A surface that mixes acidic, basic and aromatic side chains poses a problem of placement: a binder must cover the rings while leaving each nearby charge paired or solvated. The target here, a bacterial HEAT repeat domain-containing protein, presented such a surface, mostly on helices.

Target sequence: MSKTAAELMAELANNKEYLDKKKRQDEKFANLEKIYTEDERKLVAELSKSGYPVRSVWDFVNSDNYYLGAVPILINHLKAKHHPKILAGLARSLAVAELSSNDELWELLLNLYDQTLSDSEISVPEERGAQESIAVALECLAISSRADGLKKLISRNPKGDGVRWLKDKLKYFCQN

Starting nanobody sequence: EVQLVESGGGLVQAGGSLRLSCVASGIDISNSYLAWYRQPPGNERDWVATINGDRTSYADSVKGRFTVSRDNAKNTLYLQMNSLEPEDTATYYCWDLSHNIWGQGTLVTVSS

Here is the predicted structure of the unmutated complex.
């Protein structure tokens, strides 16, 4: 009946306004890569010096390599200020079941998640992603003895989808 | 070669449905932080949905109409789009934020 996707893309390929806006968006995302790289430069250097060379903290999340010797560095940087994308990677790298016995990490993740995002911040995907990644780590590290901590966090009614996931985890503990 | 390839776009009438696919090669996306973004003609690229591990999140404009999912066996991210509206017309991109790789995009056009 009408144009295929390929035909529409061919028409857009010749549209100057479309091409100009696409170019600006591509440049915006390329600039984000520079921001991410600079934000984690010190972290990556520390990891490399300690025998855990990566190009990004996210490489731990995306690799089968064993890296639990790097945990002290990762926790130290979780305490530092980082761009939300790097904070998300730190949280995800620490979402490893073997760390369930680490009470310091648990309390740190609770505190980081308990920070309330404003309505404008929660609408920014990377800010939401950082909070969600902390929730993934909390879920991974949650054991039944931590139910009271989860109840306290949930009672503060933090914004974002992560709180729903934590409520589900709490229900699991209360039923078992 | 590491890449993400979107497919499943096309022309659909308002109220219709489409399912988009994003097939990863050269990387394993089973534990990744993955997102769908869209760029309407002449506008900026906007967030649509995220899957982080096995947890999902959605922009308000698509909540209840769109579903993101991942099939780890096929190394593929999906976006099921129901109750499509003309405002959903855009090039849809998948982004693996954890590997920092974008797909090339697939065009969805919703006619009134």
């Amino acid at each position: 009946m009408s144009k295929t996707a390929a035909e529409l893309m061919a028409e857009l390929a010749n549209n100057k306004e479309y091409l100009d806006k696409k170019k600006r968006q591509d440049e915006k995302f390329a600039n984000l890569e520079k921001i991410y790289t600079e934000d984690e430069r010190k972290l990556v250097a520390e990891l490399s010096k300690s025998g855990y060379p990566v190009r990004s903290v996210w490489d731990f999340v995306n690799s089968d390599n064993y890296y639990l010797g790097a945990v002290p560095i990762l926790i130290n940087h979780l305490k530092a200020k980082h761009h939300p994308k790097i904070l998300a990677g730190l949280a995800r790298s620490l979402a490893v079941a073997e760390l369930s016995s680490n009470d310091e990490l648990w309390e740190l993740l609770l505190n980081l998640y308990d920070q309330t995002l404003s309505d404008s911040e929660i609408s920014v995907p990377e800010e939401r992603g950082a909070q969600e990644s902390i929730a993934v780590a909390l879920e991974c590290l949650a054991i039944s003895s931590r139910a009271d901590g989860l109840k306290k966090l949930i009672s503060r009614n933090p914004k974002g989808d992560g709180v729903r996931w934590l409520k589900d985890k709490l229900k699991y503990f209360c039923q078992n | 070669e590491v890449q993400l390839v979107e497919s499943g776009g096309g022309l659909v009438q308002a109220g219709g449905s489409l399912r988009l696919s994003c097939v990863a090669s050269g990387i394993d996306i089973s534990n990744s932080y993955l997102a769908w973004y869209r760029q309407p003609p002449g506008n900026e690229r906007d967030w649509v949905a995220t899957i982080n591990g096995d947890r999902t999140s959605y922009a308000d404009s698509v909540k209840g109409r769109f579903t993101v999912s991942r099939d780890n066996a096929k190394n593929t991210l999906y976006l099921q789009m129901n109750s499509l509206e003309p405002e959903d017309t855009a090039t849809y991109y998948c982004w693996d934020l954890s590997h920092n790789i974008w797909g090339q995009g697939t065009l969805v056009t919703v006619s009134s």

All structures were computer models, and all effects on binding were predicted from them rather than measured. Residues are numbered sequentially along each chain, not by an antibody scheme. Each variant was built on the current lead, the best design up to that point.

## Variant 1: D28N+G53N

In the starting nanobody, Asp28 in CDR1 had no stable target contact, and Gly53 in CDR2 grazed target Arg92. Following D28N+G53N, predicted affinity increased greatly. Asn28 still lacked a partner and Asn53 only brushed Arg92, so the contacts did not explain the gain. Both mutations were carried forward in the current lead.

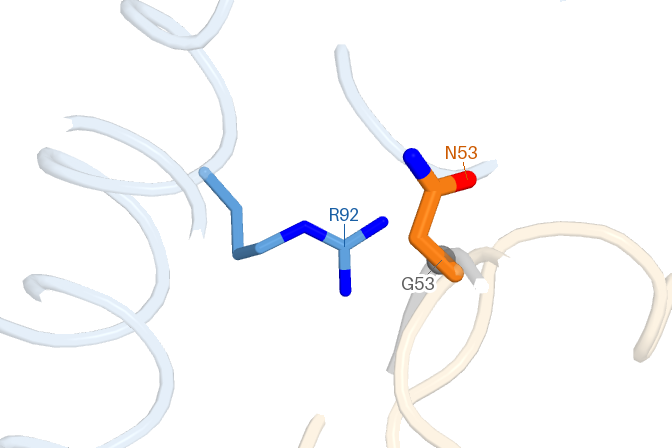
G53N beside target Arg92, with the old residue in gray, the new in orange and the target in blue. These views use one predicted model apiece and draw its polar contacts as dashes; only those that persist from model to model count as bonds in the text.

## Variant 2: T56L+S57W+L97Q

Binder Thr56 skimmed target Arg164 and Trp165, Ser57 rested on target Asp161, and Leu97 in CDR3 lay against target Trp58 and Lys85. Once T56L+S57W+L97Q was introduced, the nanobody became a much weaker predicted binder. No reliable pose emerged. Crowding at position 57 or lost hydrophobic packing at 97 may have contributed.

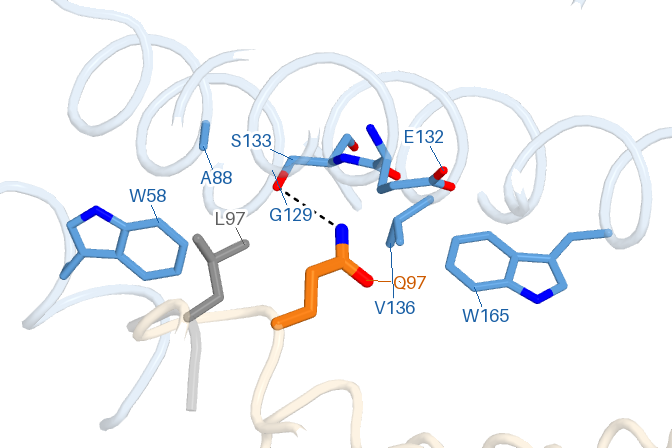
L97Q, shown with target residues including Trp58, Ala88 and Gly129.

## Variant 3: Y33T+Y58W+I101L

Binder Tyr33 covered target Gly129, binder Tyr58 just reached target Asp161, and binder Ile101 had no steady partner. Y33T+Y58W+I101L was flagged as probably far looser than the current lead. The complex could not be modelled with confidence. Glycine leaves room for a ring to lie against a helix, a space that threonine may have failed to fill.

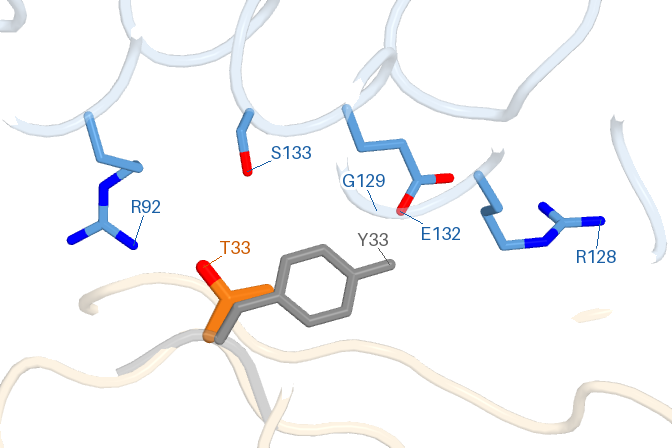
Y33T laid onto the earlier pose, near target Arg128, Gly129 and Glu132.

## Variant 4: Y33W+N52G+N100E

Besides the tyrosine over target Gly129, this variant replaced Asn52, hydrogen-bonded to target Arg92, and Asn100, which leaned on target Tyr36. Relative to the current lead, computed affinity fell sharply after Y33W+N52G+N100E. The new geometry was uncertain, but glycine could not have supplied a side-chain hydrogen bond, one plausible cost.

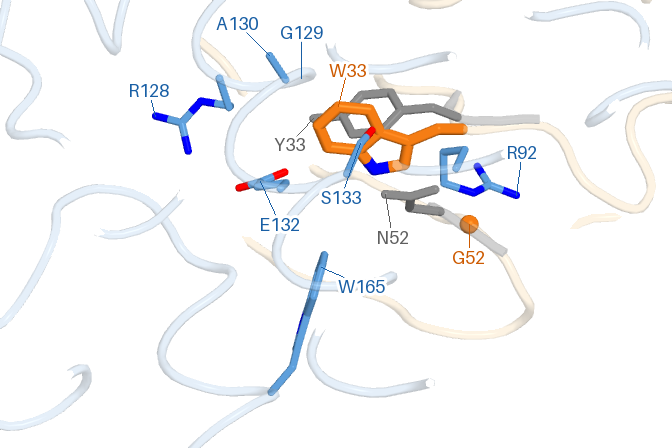
Y33W+N52G superimposed on the earlier pose, with target Arg92, Gly129 and Ser133.

## Variant 5: S32R+L97E+S98Y

Binder Ser32 lightly touched target Asn62 and Arg92. Leu97 met target Trp58 and Lys85, while Ser98 shared that tryptophan and hydrogen-bonded to target Asn62. With S32R+L97E+S98Y, the nanobody was predicted to bind far more weakly.

In a shifted pose, Arg32 grazed target Asn62, Glu97 formed a salt bridge with target Lys85, and Tyr98 hydrogen-bonded to target Asp59. Other contacts appeared too, but binder Asn31 lost its backbone hydrogen bond to target Arg92, and Tyr33 left target Gly129. The new polar pairs apparently did not repay the disruption.

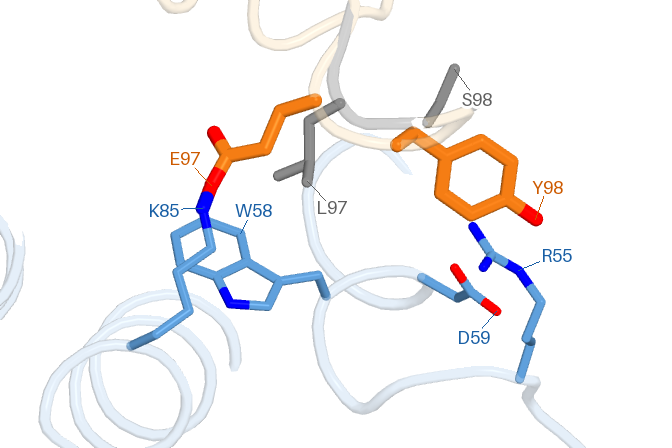
L97E+S98Y near target Trp58, Asp59 and Lys85, with the old binder laid onto the new pose.

## Variant 6: S57K+H99E

Binder Ser57 sat against target Asp161, and His99 made glancing contact with target Asn62. S57K+H99E was marked as probably much looser than the current lead. Lysine beside aspartate might suggest a salt bridge, but no dependable pose supported one, and the cause of the loss remained open.

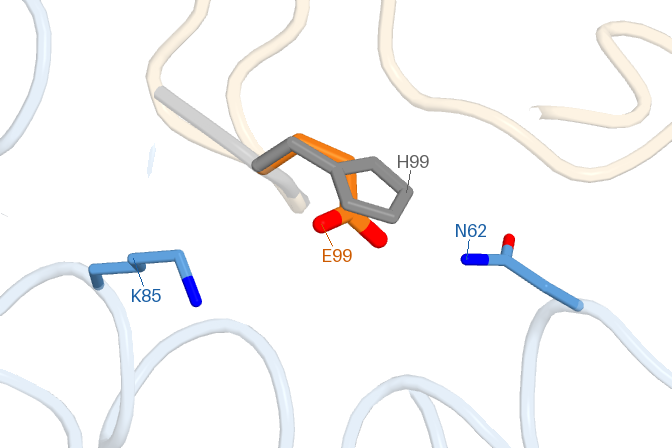
H99E placed on the earlier pose, beside target Asn62 and Lys85.

## Variant 7: N31L+S57N

Binder Asn31 lay against target Val61, hydrogen-bonded to that residue's backbone, and used its own backbone to engage target Arg92. Ser57 adjoined target Asp161. Modelled affinity dropped steeply following N31L+S57N. No clear binding mode resulted; leucine's inability to replace the amide's hydrogen bond was a possible cause.

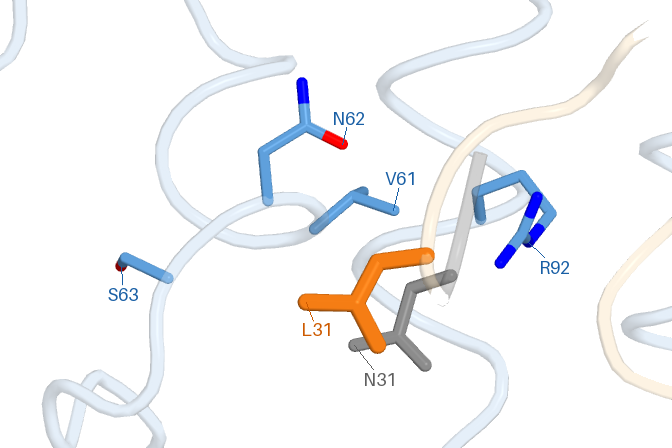
N31L overlaid on the earlier pose, with target Val61, Asn62 and Arg92.

## Variant 8: N28T+S57F

Binder Asn28 had no lasting contact, whereas Ser57 abutted target Asp161. Once N28T+S57F was in place, expected binding became much weaker. The nanobody could not be positioned reliably, though a bulky nonpolar ring would plausibly be a poor neighbour for a carboxylate.

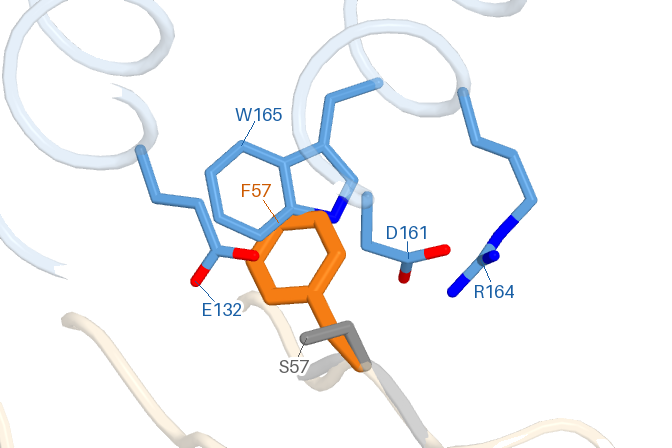
S57F on the earlier pose, among target Glu132, Asp161, Arg164 and Trp165.

## Variant 9: N31D+S32Y

Binder Asn31 linked target Val61 and Arg92, and Ser32 lay at the fringe of target Asn62 and Arg92. N31D+S32Y registered as probably far looser than the current lead. Asp31 now rested on target Asn62 without either former hydrogen bond, and Tyr32 scarcely reached that same residue. Binder Thr56 gained a backbone hydrogen bond to target Arg164. Aspartate, like leucine, lacks a side-chain donor, which may have mattered.

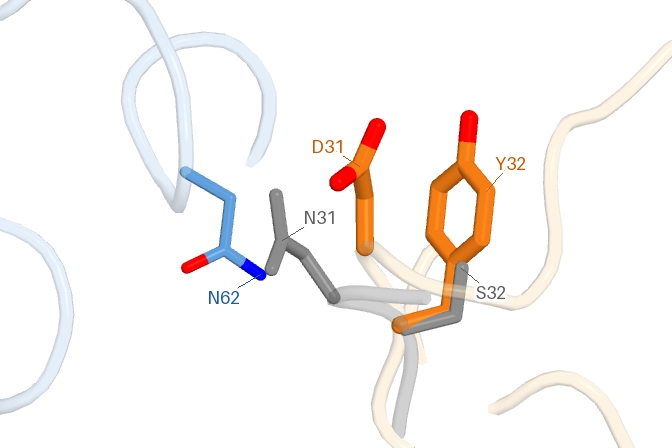
N31D+S32Y at target Asn62, with the old binder superimposed on the new pose.

## Variant 10: S32H+Y33E+H99Q

Binder Ser32 and His99 both brushed target Asn62, while Tyr33 lay over target Gly129. Against the current lead, predicted affinity decreased greatly with S32H+Y33E+H99Q. No trustworthy pose was found. Exchanging a ring for a carboxylate near target Glu132 may have combined lost packing with repulsion.

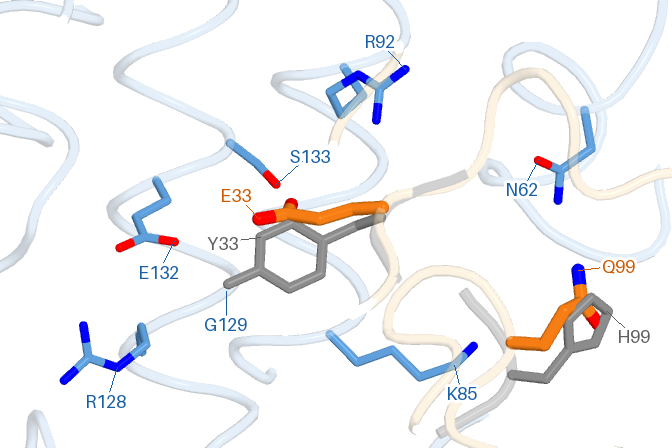
Y33E+H99Q laid onto the earlier pose, with target Asn62, Gly129 and Glu132.

## Variant 11: N28T+Y33F+N52K

Binder Asn28 was unpartnered, Tyr33 covered target Gly129, and Asn52 hydrogen-bonded to target Arg92. Introducing N28T+Y33F+N52K gave a far weaker binder in the predictions. Its contacts were unresolved, but lysine would have put a positive charge where the arginine previously had a hydrogen-bond partner, a likely mismatch.

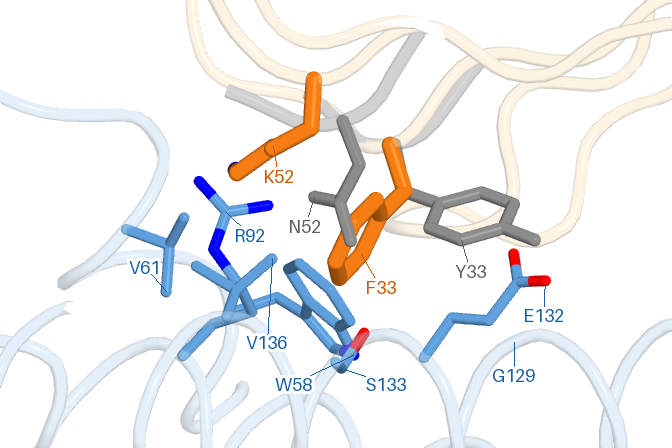
Y33F+N52K overlaid on the earlier pose, near target Val61, Arg92 and Gly129.

## Variant 12: Y33F+N52K+S57Q

Binder Tyr33, Asn52 and Ser57 contacted target Gly129, Arg92 and Asp161, respectively. Y33F+N52K+S57Q was flagged as probably much looser than the current lead, again without a convincing pose. Suspicion fell on the recurring pair Y33F+N52K, although neither mutation was tested alone.

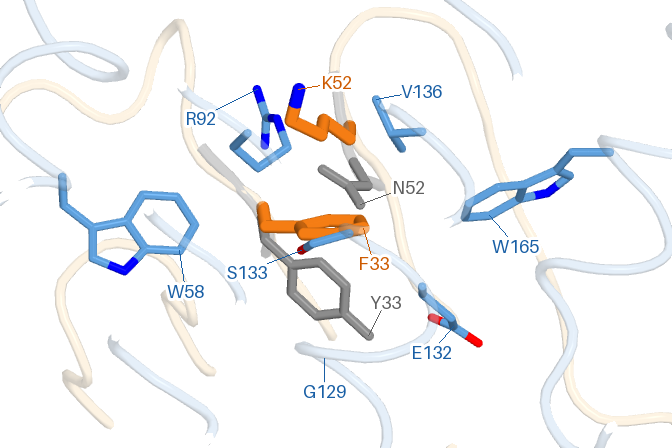
Y33F+N52K placed on the earlier pose, with target Arg92, Gly129, Val136 and Trp165.

## Variant 13: S32A+Y33W

Binder Ser32 skimmed target Asn62 and Arg92, and Tyr33 rested on target Gly129. Computed affinity decreased following S32A+Y33W, though less severely than in the preceding variants. Ala32 grazed target Asn62, Trp33 spread across target Trp58, Lys85, Ala88 and Gly129, and binder Trp95 reached target Phe29. The broader packing did not explain the decline; the two lost hydroxyls may have played a part.

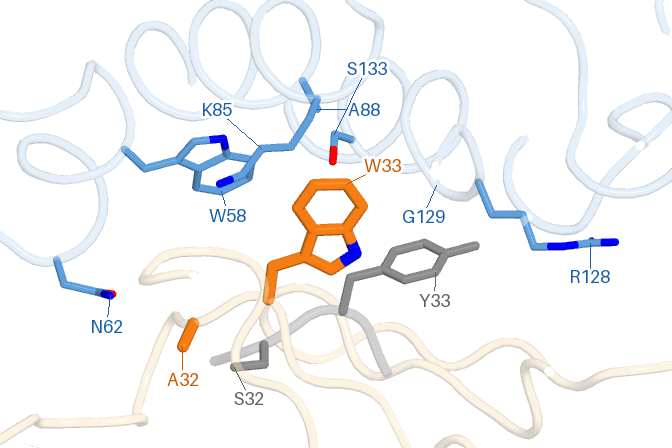
S32A+Y33W among target Trp58, Asn62, Lys85, Ala88 and Gly129.

## Variant 14: Y33F+S57G+L97I

Binder Tyr33 met target Gly129, Ser57 met target Asp161, and Leu97 met target Trp58 and Lys85. With Y33F+S57G+L97I, the nanobody became a much weaker predicted binder. No settled pose was available to show why. Removing two hydroxyls and moving a methyl branch seemed modest, suggesting that at least one position required a precise fit.

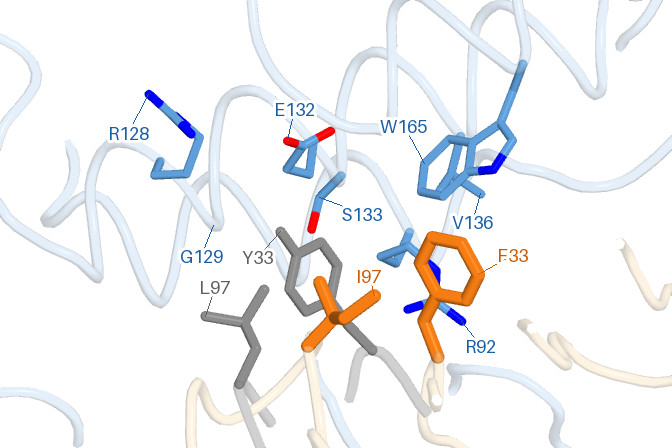
Y33F+L97I, shown with target residues including Arg92, Gly129 and Glu132.

## Variant 15: S30K+S32N+I101L

Binder Ser30 and Ile101 had no stable contacts, and Ser32 only brushed target Asn62 and Arg92. S30K+S32N+I101L emerged as probably tighter than the current lead and replaced it.

Lys30 formed a salt bridge with target Asp64, Asn32 lightly touched target Val61, Asn62 and Arg92, and Leu101 remained unpartnered. The pose shifted, bringing Tyr33 against target Glu132 and Leu97 against target Glu126. The salt bridge was a plausible contributor, but the three mutations were not separated.

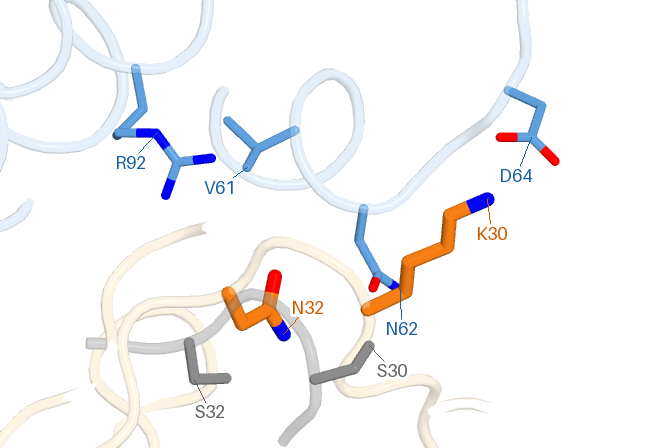
S30K+S32N beside target Val61, Asn62, Asp64 and Arg92.

## The resulting design

The best design was variant 15, which carried D28N+S30K+S32N+G53N+I101L and was predicted to bind far more tightly than the starting nanobody.

Final sequence: EVQLVESGGGLVQAGGSLRLSCVASGINIKNNYLAWYRQPPGNERDWVATINNDRTSYADSVKGRFTVSRDNAKNTLYLQMNSLEPEDTATYYCWDLSHNLWGQGTLVTVSS

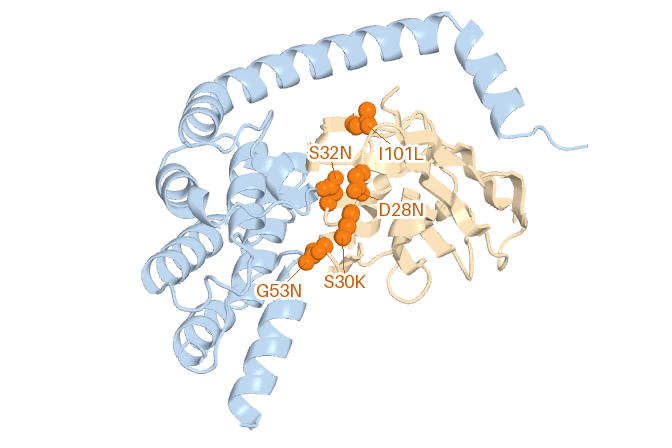
The whole final complex, with the target in pale blue, the binder in pale orange and side chains that differ from the start as orange spheres.

## What the site favored

All three CDRs contributed to the confidently modelled final interface. Binder Asn31, Asn52 and Asn53 converged on target Arg92, Tyr33 covered target Gly129 and Glu132, and Leu97 and Ser98 lay against target Trp58. Binder Lys30 and Arg55 paired with target Asp64 and Glu139, respectively. Further hydrogen bonds joined the backbone of Asn28 to target Asn62, Ser57 to target Glu132, and Asn100 to target Glu33.

Because every variant combined mutations, preferences at single positions remained inferences. The predictions favored a binder with hydrogen-bonding amides at 31 and 52, tyrosine at 33, a small hydroxyl side chain at 57 and leucine at 97. Every variant that altered one of these fared worse, even with conservative replacements, so the changes to avoid included added bulk or charge there. Both predicted gains came from mutating residues that had little or no contact, and they left asparagines at 28, 32 and 53, leucine at 101, and a positive charge at 30 facing an acidic loop residue of the target.